The starting design is a 119-residue nanobody that finds no well-defined seat on its target, a NUMOD4 motif from Enterobacteriaceae. All structures and binding outcomes here are predictions, with no experimental measurements behind them.

Target sequence: MKFLPVVGWEGIYQVNECGDVISLPRVILRRDGTKQRFNGGPLKQFLNTNGYCVVRLSDASNGRREIARVHRLVQKHFYRILMVSPR

Starting nanobody: QVQLQESGGGLVQAGGSLRLSCAASGTTLSIYVMGWYRQAPGKQREWVAGISGDGTTQYADFVKGRFTISRDNAKNTVFLQMNSLKPEDTAVYYCNRPGPPFGPYGSPWGKGTQVTVSS

Structure prediction before any mutation:
């Protein structure tokens, strides 16, 4: 399945049409001059209190953090405005 | 691509127990939320229970106290222990990844496993 950048998290995370979310390998130079290496790999998914699947997204370069619903990450690339009603 | 195979169904008398299994290939289940669903003849498929990658569980109101979802990461398998079964639990049971309405776009359903509870 094709992976596309998570909208707003380009270069850090990708998502495919089945809802797999991955982090990309990258190296960040920390403010103290040390390197922080991220090997990448699939993100663990969690149930929130409302029963939605979520992932925890972060960008160590700027401290940005977000808990994102997986279906919304998929929807920005792979859903059309058409309604889908599988039975 | 993930493939899921449900098993462990059968015919059981009311009050009895069954243990359903969901074996996966093509992925490591421990990174996903997994769910059990059921569909009785003429009814819509309904969510039964879910388990997060960290082991947190949730249950539909109608099954709390009777069913237990669990996972064995070494076997890449999710289970549903069903106790105190009632005739209204008769259905085909499926496992899948949760999402609207039946999982993320492109997620396949397995064949399911039939559970039949006689009075």
């Amino acid at each position: 399945m094709k992976f596309l950048p998570v909208v707003g998290w380009e270069g850090i995370y990708q998502v495919n049409e089945c809802g797999d979310v991955i982090s990309l390998p990258r190296v960040i130079l920390r403010r103290d001059g040390t390197k922080q290496r991220f090997n990448g790999g699939p993100l663990k998914q969690f149930l929130n209190t409302n029963g939605y699947c979520v992932v925890r997204l972060s960008d160590a370069s700027n401290g940005r953090r977000e808990i994102a619903r997986v279906h919304r990450l998929v929807q920005k690339h792979f859903y059309r405005i058409l309604m889908v009603s599988p039975r | 691509q993930v493939q899921l195979q449900e098993s462990g169904g059968g015919l059981v008398q009311a009050g009895g127990s069954l243990r359903l299994s969901c074996a996966a290939s093509g992925t490591t289940l421990s990174i996903y939320v997994m769910g059990w669903y059921r569909q009785a003849p003429g009814k819509q498929r309904e969510w039964v229970a879910g388990i997060s990658g960290d082991g947190t569980t949730q249950y539909a109101d109608f099954v709390k106290g009777r069913f237990t979802i669990s996972r064995d990461n070494a076997k890449n398998t999710v289970f549903l222990q069903m106790n105190s079964l009632k005739p209204e639990d008769t259905a085909v049971y499926y496992c899948n990844r949760p999402g609207p309405p039946f999982g993320p776009y492109g997620s396949p359903w397995g064949k399911g496993t039939q559970v039949t509870v006689s009075s």

Residues are numbered sequentially along each chain, not by an antibody scheme, and every substitution is in the nanobody.

The first step, p.Pro104Leu in CDR3, leaves predicted binding essentially unchanged. Leucine frees the backbone from the proline ring and offers more hydrophobic surface, but it finds no consistent partner on the target. The starting design stays.

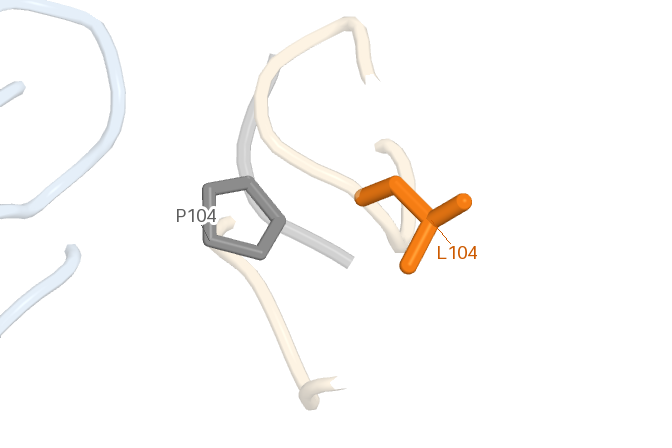
The p.Pro104Leu site, with the old binder laid onto the new pose, old side chain gray and new orange; target residues, blue in other close-ups, are too distant to appear. Only one of the repeated predictions is pictured each time, with dashes for its possible hydrogen bonds; the text goes by what most predictions agree on, which may be fewer bonds.

Next come p.Pro98Leu and p.Gly99Leu together in CDR3, and predicted affinity is much higher. The nanobody now has a defined pose, with Leu98 against target Leu47 and Leu99 against target Cys53 and Val70. Covering this hydrophobic patch plausibly anchors the loop, though this step cannot divide the credit. Both leucines carry forward into the best design so far.

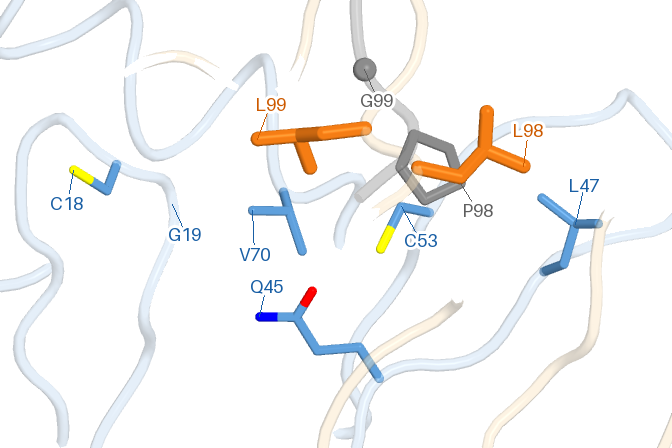
Substitutions p.Pro98Leu and p.Gly99Leu, with target residues including Leu47, Cys53 and Val70.

On that background, p.Pro100Gly leaves predicted binding about the same. The proline rests against target Arg87, whereas glycine only grazes target Gly51 and Tyr52. Binder Gln58 gains hydrogen bonds to the target backbone at Thr49 and Gly51, while packing is lost at target Phe46, Leu47 and His71. The changes may cancel, and proline stays.

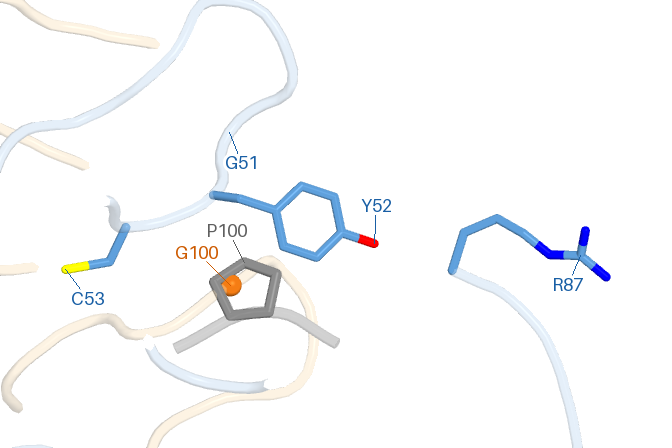
The p.Pro100Gly site with target Gly51, Tyr52, Cys53 and Arg87.

In CDR2, p.Asp54Tyr is predicted to diminish binding sharply. Aspartate lies against target Phe46, and with tyrosine no reliable pose remains. An aromatic partner for phenylalanine sounds attractive, but the ring may be too large here, so aspartate is retained.

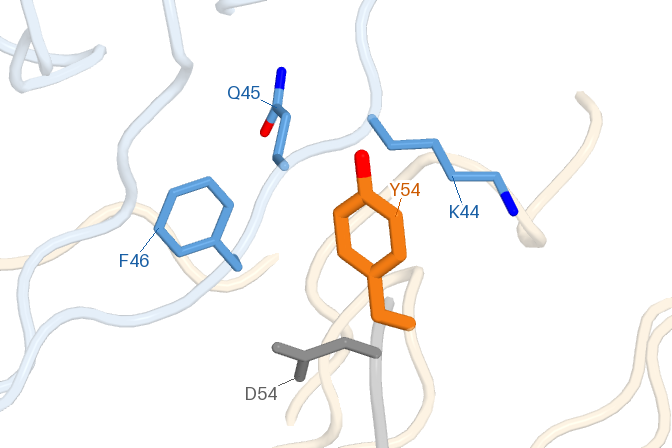
The p.Asp54Tyr site beside target Lys44, Gln45 and Phe46.

With the CDR3 pair p.Leu99Val and p.Gly103Arg, predicted affinity is lower. Valine loses the leucine's hold on target Cys53 and Val70, and binder Leu98 comes off target Leu47, although binder Ile31 picks up target Lys44. Position 103 merely trades a glancing contact with target Met83 and Val84 for one with Cys18. Valine may be too short, but the arginine could also contribute. Neither is kept.

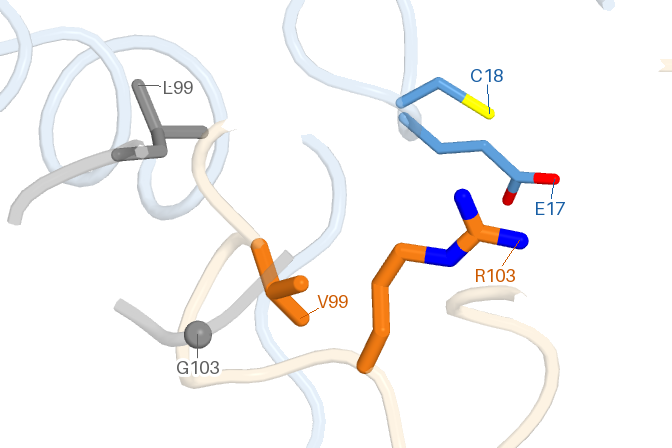
Substitutions p.Leu99Val and p.Gly103Arg with target Glu17 and Cys18, the old binder laid onto the new pose.

Predicted binding is greatly reduced by p.Val33Phe in CDR1. Valine nestles among target Gln45, Phe46, Leu47 and Cys53, and with phenylalanine the complex becomes ill-defined. So enclosed a site probably has no room for a ring.

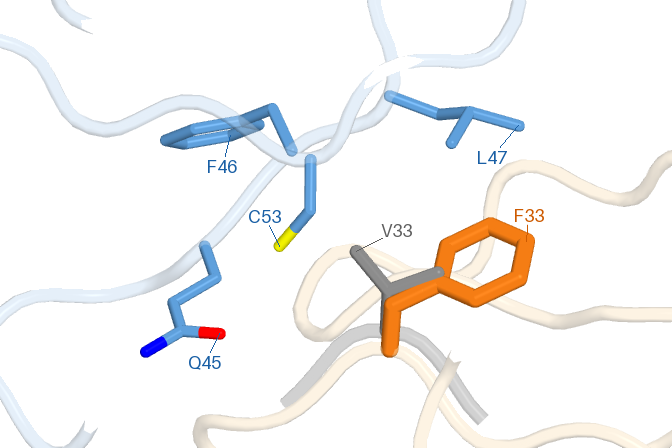
The p.Val33Phe site among target Gln45, Phe46, Leu47 and Cys53.

Combining p.Ser52Ile in CDR2 with p.Leu99Ser in CDR3 gives much lower predicted affinity. Beforehand, Ser52 hydrogen-bonds to the backbone of target Leu47, and Leu99 covers target Cys53 and Val70; afterwards there is no dependable pose. Losing either the hydroxyl or the hydrophobic anchor could account for it.

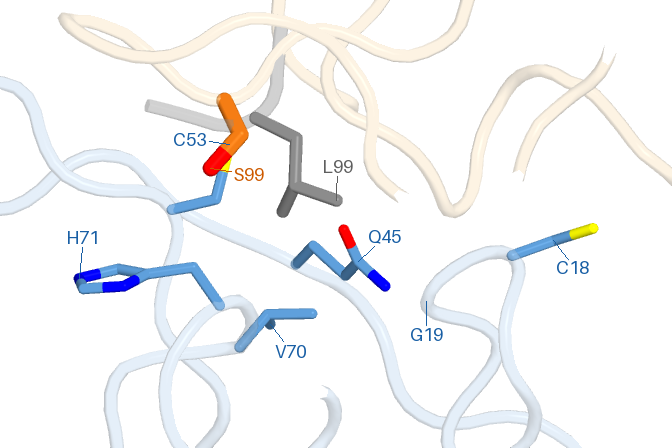
The p.Leu99Ser site, with target residues including Cys53, Val70 and His71.

Back in CDR1, p.Val33Met is predicted to diminish binding severely. Valine's packing on target Gln45, Phe46, Leu47 and Cys53 gives way to an uncertain pose. Methionine is flexible as well as hydrophobic, yet fares like phenylalanine, which suggests that size is the limit. Valine stays.

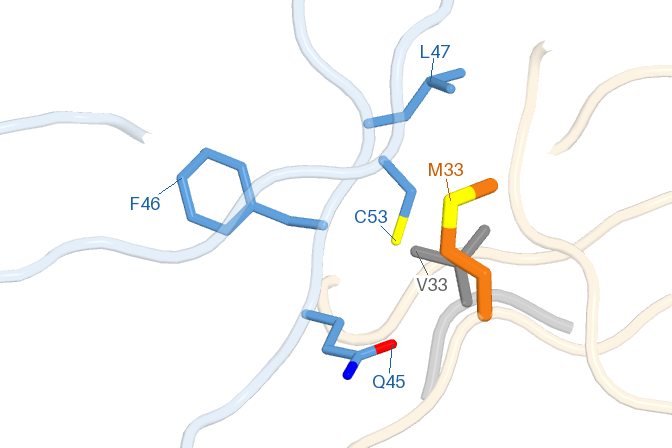
The p.Val33Met site among target Gln45, Phe46, Leu47 and Cys53.

Nearby, p.Ile31Thr lowers predicted affinity. Threonine keeps the main-chain hydrogen bond with target Gln45 but loses isoleucine's packing on target Pro42. Elsewhere, binder Tyr32 gains packing on target Asp20, and binder Gln58 loses its bond to the backbone of target Asn48. The larger, nonpolar isoleucine probably suits the proline ring better, and it is retained.

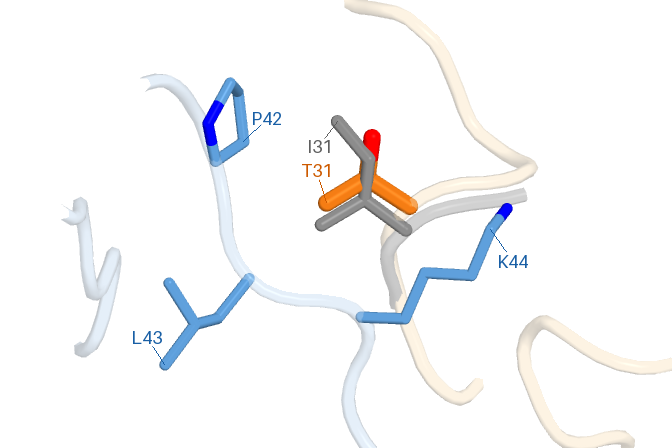
The p.Ile31Thr site beside target Pro42, Leu43 and Lys44.

After p.Leu98Ala, predicted binding is effectively unchanged. Alanine gives up the contact with target Leu47 and just brushes target Cys53, while binder Tyr105 gains packing on target Leu82. Leu98 stays, but its bulk seems dispensable. The earlier gain may therefore owe more to Leu99, or to removing Pro98.

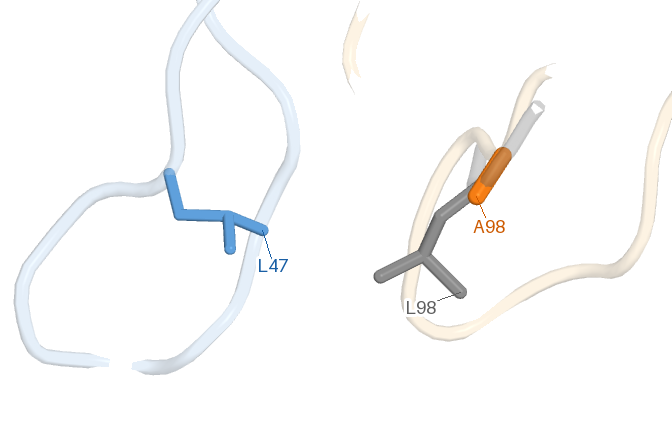
The p.Leu98Ala site with target Leu47.

The CDR1 substitution p.Tyr32Arg strongly reduces predicted binding. Tyrosine hydrogen-bonds to target Asp20, and although arginine could in principle pair with that carboxylate, the variant has no settled pose. The ring's shape and the placement of its hydroxyl may matter more than complementary charge.

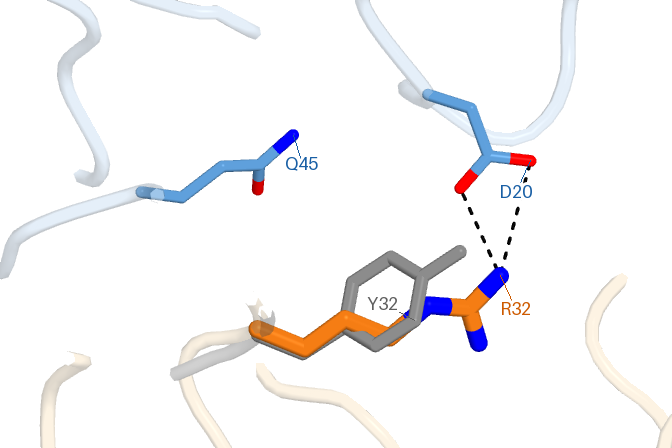
The p.Tyr32Arg site with target Asp20 and Gln45.

When p.Ile31Gln in CDR1 accompanies p.Phe102Asp in CDR3, predicted affinity is far lower. In the best design so far, Ile31 meets target Pro42 and the Gln45 backbone, and Phe102 lies against target His71, Val74, Gln75 and Ile81. The variant cannot be placed reliably. Both substitutions make a hydrophobic contact residue polar, and either could be responsible.

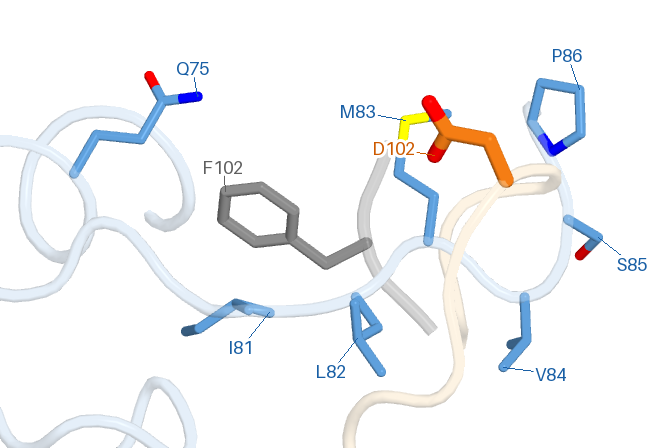
The p.Phe102Asp site, laid onto the earlier design's pose, with target Gln75 and Ile81 through Pro86.

Together, p.Leu99Ile and p.Tyr105Asp in CDR3 are predicted to diminish binding. Isoleucine still reaches target Cys53 and Val70 and adds Met83, but aspartate offers nothing in place of tyrosine's packing on target Glu17 and Ile81. The pose shifts: binder Arg97 loses hydrogen bonds to target Gln45 and the Gly19 backbone, and binder Pro101 leaves target Tyr52. The missing ring is a plausible cause, though it is not isolated, and both substitutions are dropped.

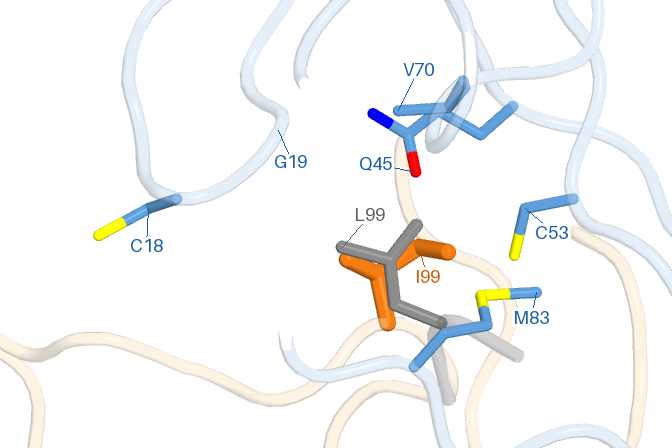
The p.Leu99Ile site, with target residues including Cys53, Val70 and Met83.

With p.Ser52Lys alone, predicted binding is heavily reduced. Serine's hydrogen bond to the backbone of target Leu47 goes, and so does any trustworthy pose. A need for a small residue close to the target strand would fit both this result and the earlier pair containing Ile52.

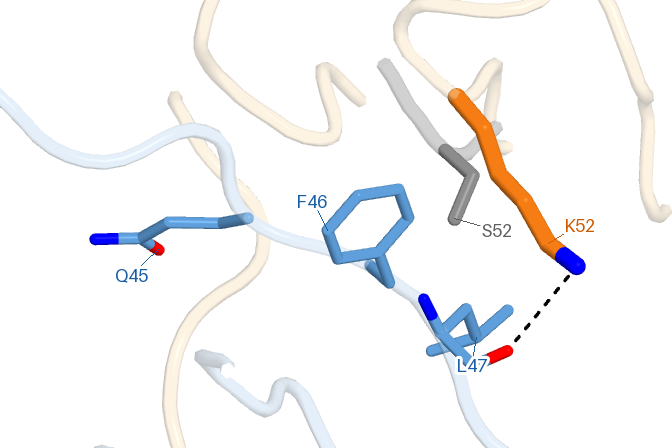
The p.Ser52Lys site beside target Gln45, Phe46 and Leu47.

One position along, p.Gly53Ser is predicted to boost binding greatly. Glycine hardly reaches target Gln45, whereas serine hydrogen-bonds to that residue's backbone through both its main chain and its hydroxyl. Binder Ile31 also gains packing on target Lys44. Serine seems to satisfy exposed backbone groups while adding little bulk, and it joins the two leucines in the best design so far.

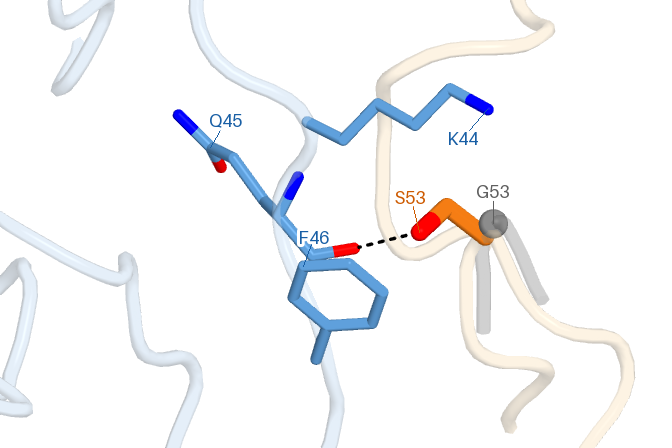
The p.Gly53Ser site beside target Lys44, Gln45 and Phe46.

Predicted binding is improved by p.Pro100Thr in CDR3. In this background, proline only skims target Gly51, Tyr52, Cys53 and His71, while threonine sits against Tyr52 and His71. Binder Leu99 gains a main-chain hydrogen bond with target Cys53, binder Pro101 exchanges target His71 for Gly51, and binder Tyr32 gains packing on target Gln45. Glycine made no difference earlier, so threonine's side chain probably matters beyond removing proline, although the backgrounds differ. Thr100 carries forward.

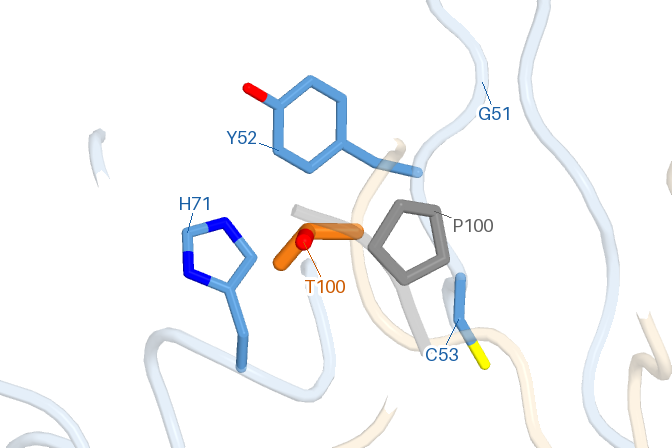
The p.Pro100Thr site with target Gly51, Tyr52, Cys53 and His71.

With p.Ser53Asp, predicted affinity is much lower. Aspartate forms a salt bridge with target Lys44 but forfeits serine's hydrogen bonds to the target Gln45 backbone. Binder Ile31 and Tyr32 lose packing on target Lys44 and Gln45, while binder Thr56 and Gln58 gain contacts with target Leu47 and Thr49. The charge pair is apparently a poor trade for close backbone pairing, and serine stays.

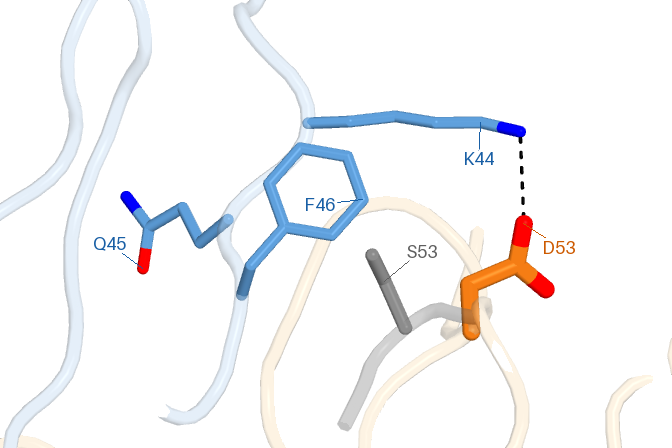
The p.Ser53Asp site beside target Lys44, Gln45 and Phe46.

The best design overall carries p.Gly53Ser, p.Pro98Leu, p.Gly99Leu and p.Pro100Thr. Its predicted affinity is far higher than that of the start, and its interface is modelled with confidence.

Final nanobody: QVQLQESGGGLVQAGGSLRLSCAASGTTLSIYVMGWYRQAPGKQREWVAGISSDGTTQYADFVKGRFTISRDNAKNTVFLQMNSLKPEDTAVYYCNRLLTPFGPYGSPWGKGTQVTVSS

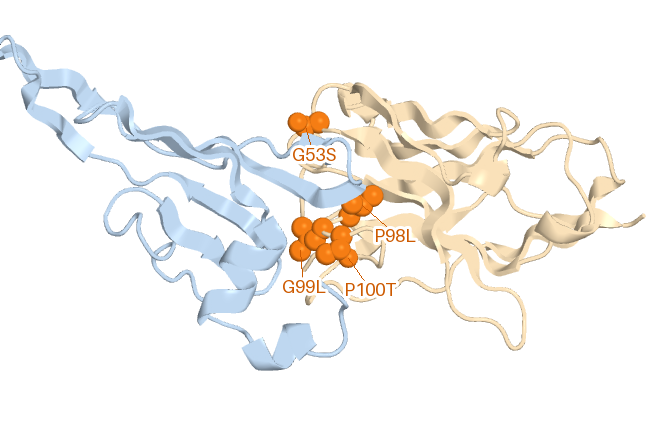
The whole final complex, target pale blue and nanobody pale orange, with side chains that differ from the start as orange spheres.

The predictions favor a binder that follows the target backbone from Gln45 to Asn48 and covers the hydrophobic patch around Cys53 and Val70. In CDR1, that means nonpolar Ile31 on target Pro42 and Lys44, Tyr32 bonded to target Asp20, and compact Val33. In CDR2, it means small hydroxyl side chains at 52 and 53 for the target backbone, with Asp54 against target Phe46 and Gln58 reaching target Asn48.

In CDR3, the favored arrangement has Leu99 on the patch and Thr100 against target Tyr52 and His71. Binder Arg97 pairs with target Asp20, Pro101 rests on target Gly51 and Tyr52, and aromatic Tyr105 covers target His71, Val74 and Leu82. Position 98 tolerates alanine.

The predictions disfavor extra bulk at binder positions 33, 52 and 54, threonine at 31, and charges at 32 or 53, even with an opposite charge nearby. Shortening Leu99 or putting aspartate at 102 or 105 also looks unfavorable, though that evidence comes only from paired substitutions.